Target, a LysR family transcriptional regulator from Gammaproteobacteria (possibly a single domain): MIQLHDVDLKLLRVFTTIVRCGGFSAAQAALNAGQSTISEQMTHLETRLGVKLCQRGRSGFRLTEQGVAIHEATLRLLSAVV

Starting binder, a 122-residue nanobody, numbered sequentially: QVQLQESGGGLVQAGGSLRLSCAASGTISYILAAGWYRQAPGKEREFVATITGEINTNYADSVKGRFTISRDNAKNTVYLQMNSLKPEDTAVYYCAVSELSSARSESDFDYWGQGTQVTVSS

The two are predicted to dock like this:
Amino acid sequence: MIQLHDVDLKLLRVFTTIVRCGGFSAAQAALNAGQSTISEQMTHLETRLGVKLCQRGRSGFRLTEQGVAIHEATLRLLSAVV
Amino acid sequence: QVQLQESGGGLVQAGGSLRLSCAASGTISYILAAGWYRQAPGKEREFVATITGEINTNYADSVKGRFTISRDNAKNTVYLQMNSLKPEDTAVYYCAVSELSSARSESDFDYWGQGTQVTVSS
């Protein structure tokens, strides 16, 4: 069972925006934030969830298997919230 | 296992349009990146377009302004809208997808389709 707080919803929106835009750099305009802020928010979310969701590296942006699962679950959650 | 099937190719006169589709089937959970490549007879396969996420697109210079890559996640399908077609666009078109990684080169794609022929007559 997922225990959610208000900050978790904000951080989950950051994550889904990163995925929609295809990377951290590409998401800066949509989130109106710099990369260091976005990285801190992702680290905060990953700490809250206890799993790694994504990485930046030599191949660019990458999702983990848990990141795919969380992304799909989040899209369903956000579609139910007004 | 994931299988990709291209469709929508065919014969068209110069100046015409075609829309290619690439349907992914099997055990695919998500398409993070997709691309289109093409190969004319006797030539090396070349990059046409990529999309990462839903909005991060990239195009070869020879097709910019004429071709548009898009996707429909509900159908696990990737599209290539080809407008203002030229005889030079004649080739076999291949789709490719990556589940987890953005795609910076051909080697980053996990799955490839078998190709669909596009022939543009003058």
């Amino acid at each position: 069972m997922i225990q959610l707080h208000d900050v978790d919803l904000k951080l989950l929106r950051v994550f889904t925006t990163i995925v929609r835009c295809g990377g951290f750099s590409a998401a800066q305009a949509a989130l109106n934030a710099g990369q260091s802020t976005i990285s801190e928010q992702m680290t905060h979310l990953e700490t809250r969830l206890g799993v790694k969701l994504c990485q930046r590296g030599r191949s660019g942006f990458r999702l983990t298997e848990q990141g795919v699962a969380i992304h799909e679950a989040t899209l369903r959650l956000l579609s139910a919230v007004v | 296992q994931v299988q990709l099937q291209e469709s929508g190719g065919g014969l068209v006169q110069a100046g015409g349009s075609l829309r290619l589709s690439c349907a992914a089937s099997g055990t695919i959970s998500y398409i993070l990146a997709a691309g289109w490549y093409r190969q004319a007879p006797g030539k090396e396969r070349e990059f046409v377009a990529t999309i990462t996420g839903e909005i991060n697109t990239n195009y070869a210079d020879s097709v910019k302004g004429r071709f548009t890559i898009s996707r429909d996640n509900a159908k696990n399908t990737v599209y290539l809208q080809m407008n203002s077609l030229k005889p030079e666009d004649t080739a076999v078109y291949y789709c490719a997808v990556s589940e987890l990684s953005s795609a910076r080169s051909e080697s980053d794609f996990d799955y490839w389709g078998q190709g669909t022929q596009v022939t543009v007559s003058s």

The site spans the target's Val19–Gly22, its Arg58–Ser59–Gly60 loop, the Phe61–Arg62–Leu63 strand and helical Glu65, Val68 and His71. Initially, the binder's CDR1 lies against target Val19, Phe61, Leu63 and His71, CDR2 covers Arg20–Gly22, and CDR3 hydrogen-bonds along the strand. All structures and binding outcomes here are computed, not measured.

Leu100Gly/Ser102Asn, in CDR3, is evaluated for its effect on binding, and the predicted call is favorable. Position 100 gives up its packing and backbone hydrogen bond with target Leu63. Asn102 bonds to the backbone of target Arg58 and Ser59, where Ser102 bonded to Phe61. Binder Ser101 gains a backbone bond to target Ser59, and binder Glu99 a salt bridge to target Arg62. CDR3 appears to shift toward the target loop, and both substitutions are carried forward.

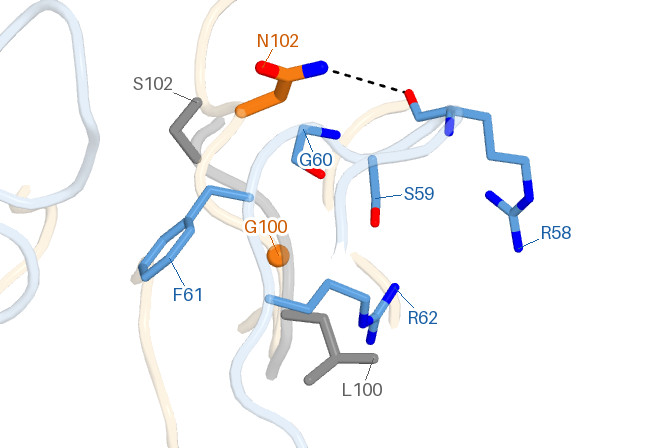
Leu100Gly/Ser102Asn beside target Arg58–Arg62, with the old binder overlaid on the new pose, old side chains gray, new ones orange and target residues blue. The close-ups each come from a single predicted structure, whose polar contacts are dashed; the text follows the consensus of the predictions, so the two can differ.

With Ser29Arg/Leu32Arg, in CDR1, the binder's predicted hold loosens sharply, and no reliable pose emerges. Ser29 only grazed target Val68, but Leu32 packed on target Phe61, a nonpolar contact that may suit a charged side chain poorly.

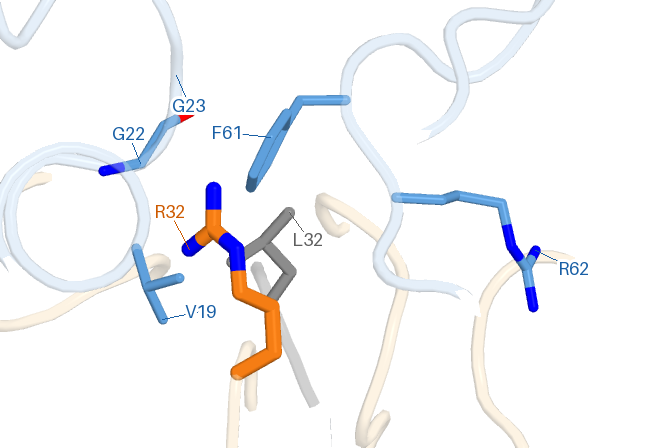
Leu32Arg near target Val19, Gly22, Phe61 and Arg62.

Model output for Gly53His/Ser101Met indicates severely impaired binding, with no dependable pose. Gly53 lay beside target Val19–Gly22, while Ser101 packed on target Phe61 and bonded to its backbone. Either position may lack room for a larger residue.

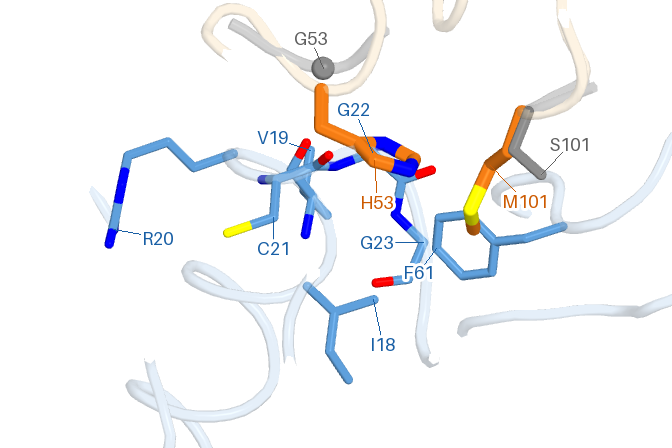
Gly53His/Ser101Met overlaid on the earlier pose, with target Ile18–Gly23 and Phe61.

After Leu32Val/Glu54Tyr, the binder is predicted to hold on far more loosely than the best design so far, and its placement is uncertain. The shorter valine may not reach target Phe61. Glu54 packed on target Arg20 and shared a backbone bond with it, and tyrosine removes a charge complementary to that arginine.

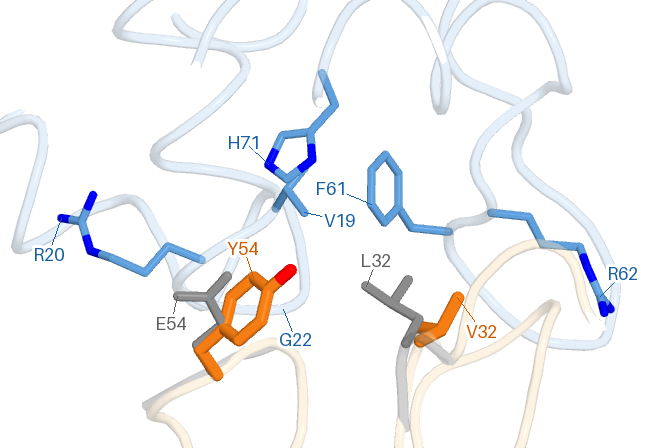
Leu32Val/Glu54Tyr overlaid on the earlier pose, near target Arg20 and Phe61.

The Ser29Val/Thr52Val mutant enhances predicted affinity and becomes the best design so far. Val29 packs on target Glu65 and Val52 on target Gly22, where the original residues made only glancing contacts. Binder Tyr30 trades target His71 for Val68. Replacing hydroxyl-bearing residues with small nonpolar ones plausibly improves the fit, though the contributions cannot be separated.

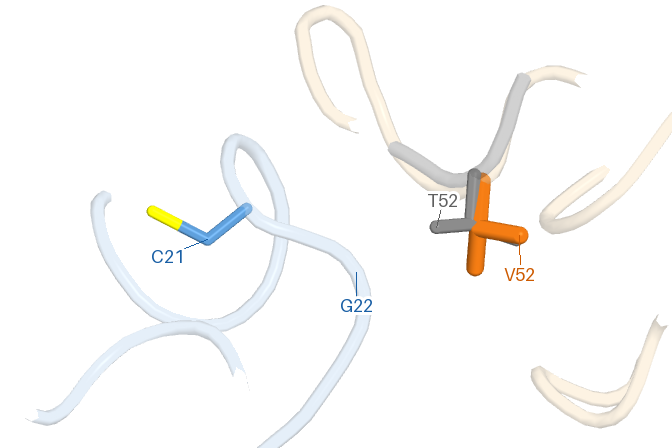
Thr52Val beside target Cys21 and Gly22.

With Asn56Trp/Asn102His, predicted affinity falls steeply. Both new residues keep the old hydrogen bonds and add packing, Trp56 on target Cys21 and Ala26, and His102 on target Gly60. However, binder Val29 and Val52 lose their packing, and binder Ile55 loses its backbone bond to target Arg20. The rings may displace the rest of the interface.

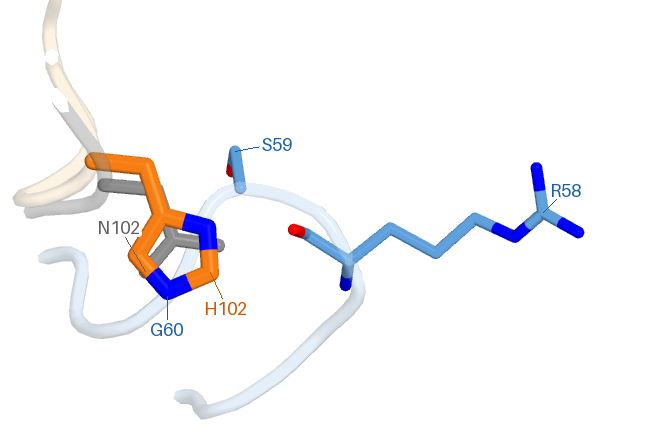
Asn102His beside target Arg58, Ser59 and Gly60.

For Leu32Met/Gly53Met, the predicted call is strongly unfavorable. Met32 reaches beyond target Phe61 to Arg62 and Leu63, and Met53 packs on target Val19 and Arg20. Meanwhile, binder Val52 leaves target Gly22, and binder Glu54 loses its bond and packing with Arg20. This suggests that a side chain at 53 pries CDR2 away.

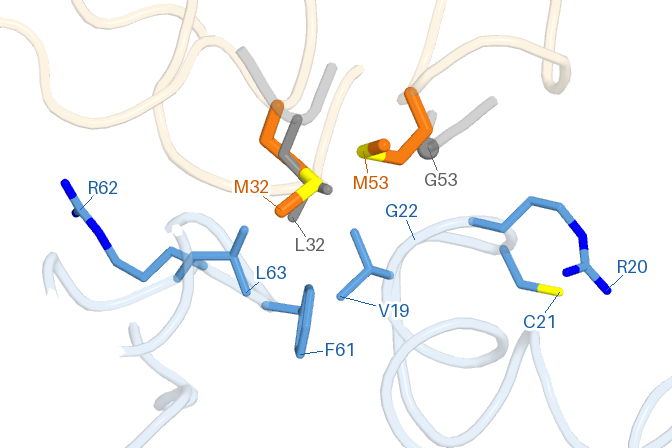
Leu32Met/Gly53Met with target Val19–Gly22 and Phe61–Leu63.

With Tyr30Leu/Asn56Leu, the modelled hold loosens greatly. Tyr30 spanned target Val19, Leu63 and Val68, whereas leucine reaches only Leu63. Leu56 cannot make asparagine's side-chain hydrogen bond to the target Cys21 backbone, and binder Val29 and Ile55 also lose contacts. Either substitution could be responsible.

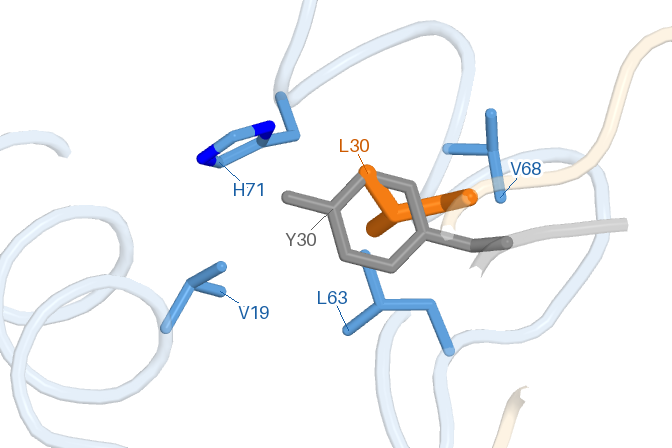
Tyr30Leu among target Val19, Leu63, Val68 and His71.

Model output for Leu32Glu/Ile55Asp shows badly impaired binding and no credible pose. Leu32 packed on target Phe61, and Ile55 on target Arg20 and Cys21. Carboxylates are costly to bury, which may outweigh any attraction to nearby arginines.

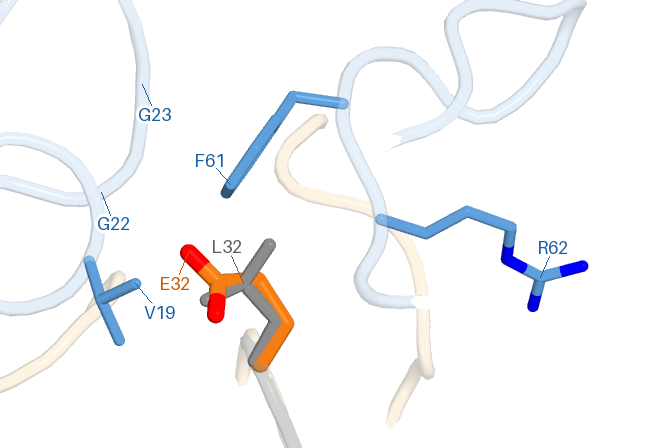
Leu32Glu overlaid on the earlier pose, near target Phe61 and Arg62.

After Ile55Phe/Glu99Ile, the binder is expected to hold on much more loosely than the best design so far. Phe55 merely brushes target Arg20, losing isoleucine's backbone bond and packing, perhaps because the ring fits poorly. Ile99 forfeits the salt bridge to target Arg62 and adds little in return.

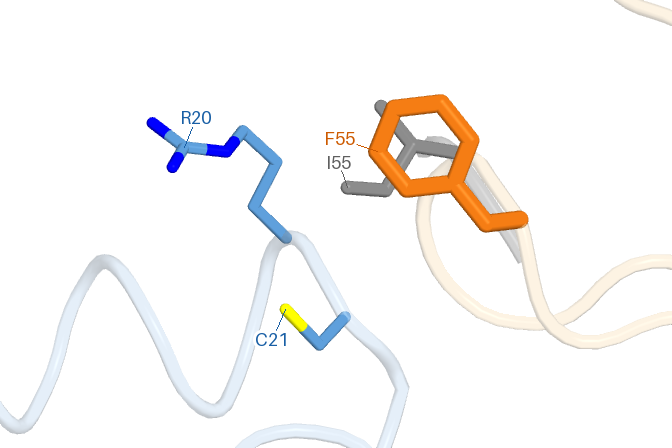
Ile55Phe beside target Arg20 and Cys21.

The Leu32Met/Asn102Ile mutant greatly reduces predicted affinity and yields no trustworthy pose. Methionine again replaces the leucine against target Phe61. Asn102 bonded to the backbone of target Arg58 and Ser59, and a branched, nonpolar side chain may be a poor match for that polar loop.

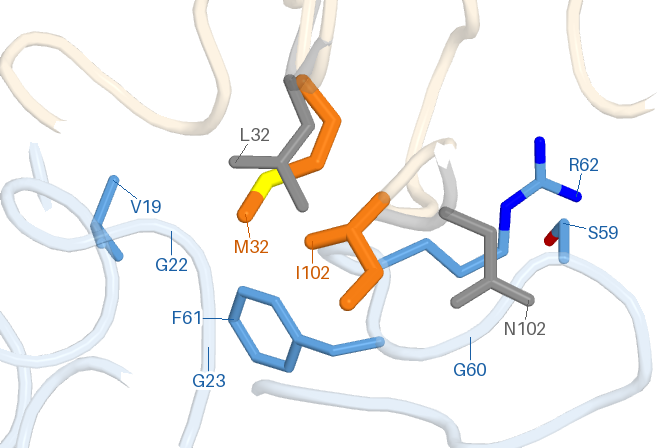
Leu32Met/Asn102Ile overlaid on the earlier pose, near target Ser59–Arg62.

With Val29Lys/Glu99Asp, computed affinity drops far below that of the best design so far. Lys29 replaces packing on target Glu65 with a salt bridge, while the shorter Asp99 loses the bridge to target Arg62. These contacts do not fully explain so large a decline.

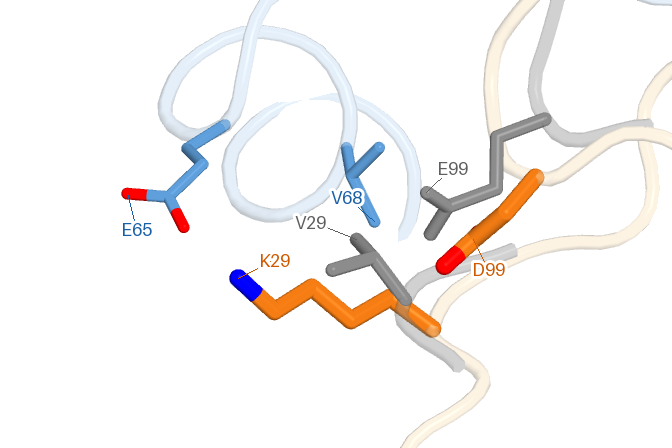
Val29Lys/Glu99Asp with target Glu65 and Val68, the old binder overlaid on the new pose.

Leu32Val/Ser101Tyr receives a strongly unfavorable predicted call, and its pose is unresolved. Both original residues packed on target Phe61. Valine shortens one side chain, while tyrosine may crowd the close backbone pairing of position 101 with target Ser59 and Phe61.

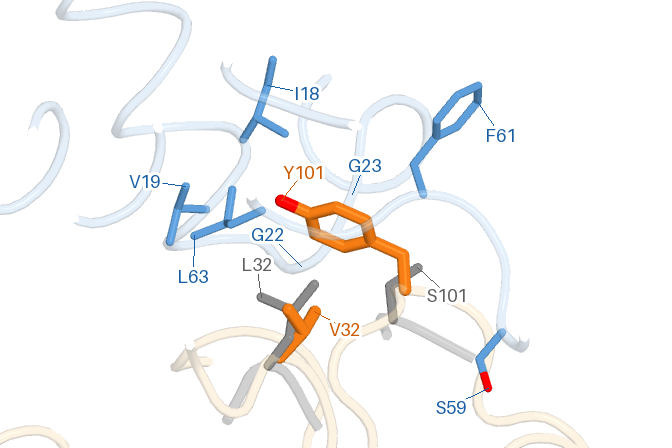
Leu32Val/Ser101Tyr near target Val19, Ser59, Phe61 and Leu63.

With Leu32Ile/Ile55Val, the predicted hold is essentially unchanged. Ile32 still packs on target Phe61, and Val55 keeps its bond and packing with target Arg20, though it no longer packs on Cys21. These conservative substitutions appear tolerated but are not carried forward.

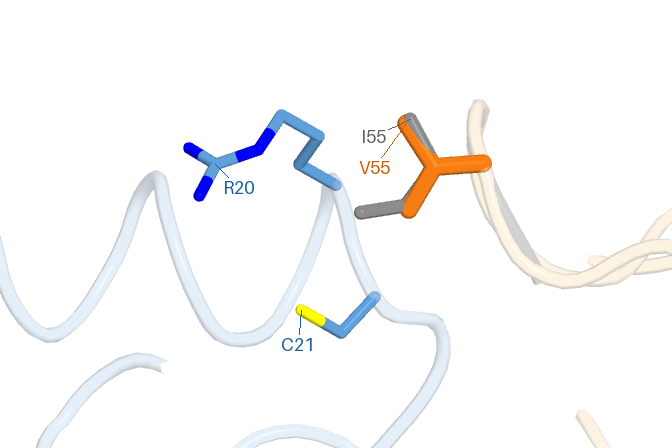
Ile55Val beside target Arg20 and Cys21.

Model output for Ile55Arg/Ser101Tyr points to heavily impaired binding, without a reliable pose. Arginine brings a like charge to the position that packed on target Arg20, and tyrosine again replaces the small serine against target Phe61. Every mutant that enlarges Ser101 fares poorly, although always alongside another substitution.

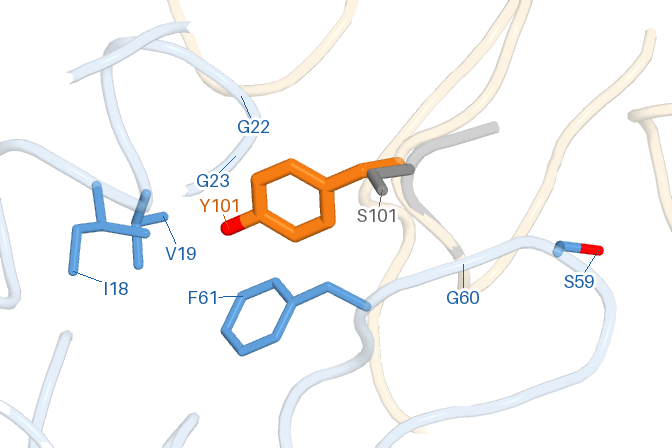
Ser101Tyr near target Ile18, Val19 and Ser59–Phe61.

After Glu99Phe/Asp110Glu, both in CDR3, the binder is predicted to hold on more tightly than the best design so far, which it replaces. Phe99 gives up the salt bridge to target Arg62 and only skims Phe61 and Arg62. Glu110 retains the bridge that Asp110 made. An acid at 99 therefore appears dispensable in this pairing, but the contacts do not explain the gain.

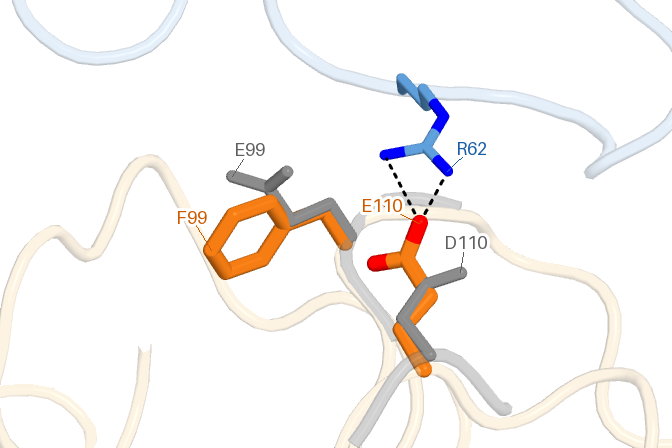
Glu99Phe/Asp110Glu beside target Arg62.

The Ile55Lys/Gly100Trp mutant is roughly neutral with respect to predicted affinity and is not adopted. Trp100 packs broadly on target Gln55, Arg56 and Ser59–Arg62, which glycine at most grazed. Lys55, however, exchanges isoleucine's contacts for a like charge near target Arg20, and binder Glu110 loses its salt bridge. Gains and losses may cancel.

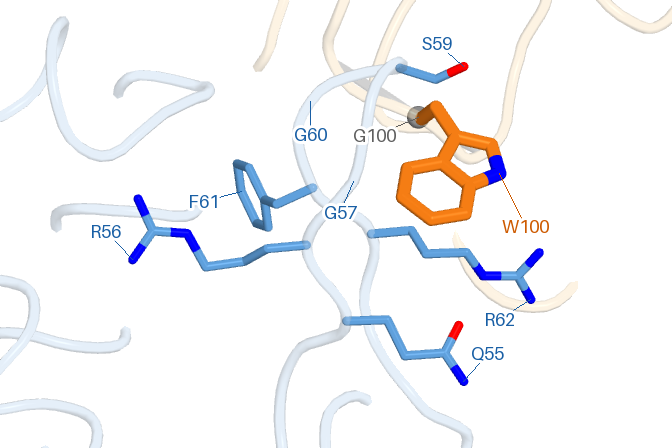
Gly100Trp with target Gln55–Gly57 and Ser59–Arg62.

The best design overall is Ser29Val/Thr52Val/Glu99Phe/Leu100Gly/Ser102Asn/Asp110Glu, with a confidently modelled interface and far better predicted binding than the starting nanobody.

Its sequence: QVQLQESGGGLVQAGGSLRLSCAASGTIVYILAAGWYRQAPGKEREFVATIVGEINTNYADSVKGRFTISRDNAKNTVYLQMNSLKPEDTAVYYCAVSFGSNARSESDFEYWGQGTQVTVSS

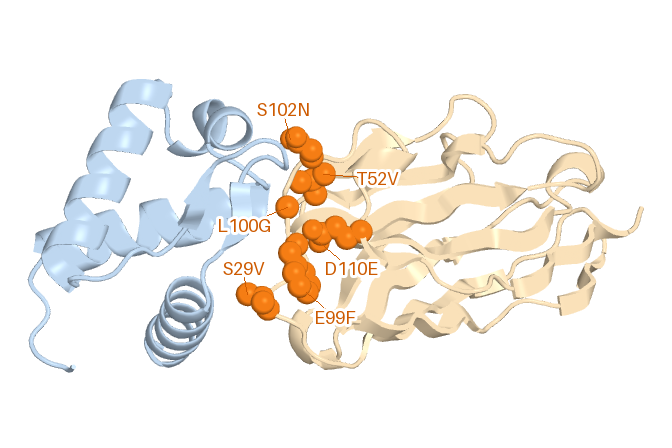
The final complex, with the target pale blue, the binder pale orange and side chains that differ from the start as orange spheres.

The predictions favor a binder that covers the target's nonpolar patch and hydrogen-bonds to the backbone on either side. In CDR1, they favor aromatic Tyr30 across target Val19, Leu63, Val68 and His71, leucine or isoleucine at 32 against target Phe61, and a small nonpolar residue at 29. In CDR2, they favor Val52 on target Gly22, glycine at 53, and Glu54 and isoleucine or valine at 55 paired with the target Arg20 backbone, with asparagine retained at 56. In CDR3, they favor small Ser101 and polar Asn102 along target Arg58–Phe61, and an acid at 110 facing target Arg62.

They disfavor bulk at 53 and 101, charge at 32, and extra packing that displaces CDR2 from target Arg20. Because every mutant carries paired substitutions, these preferences for individual positions remain inferences.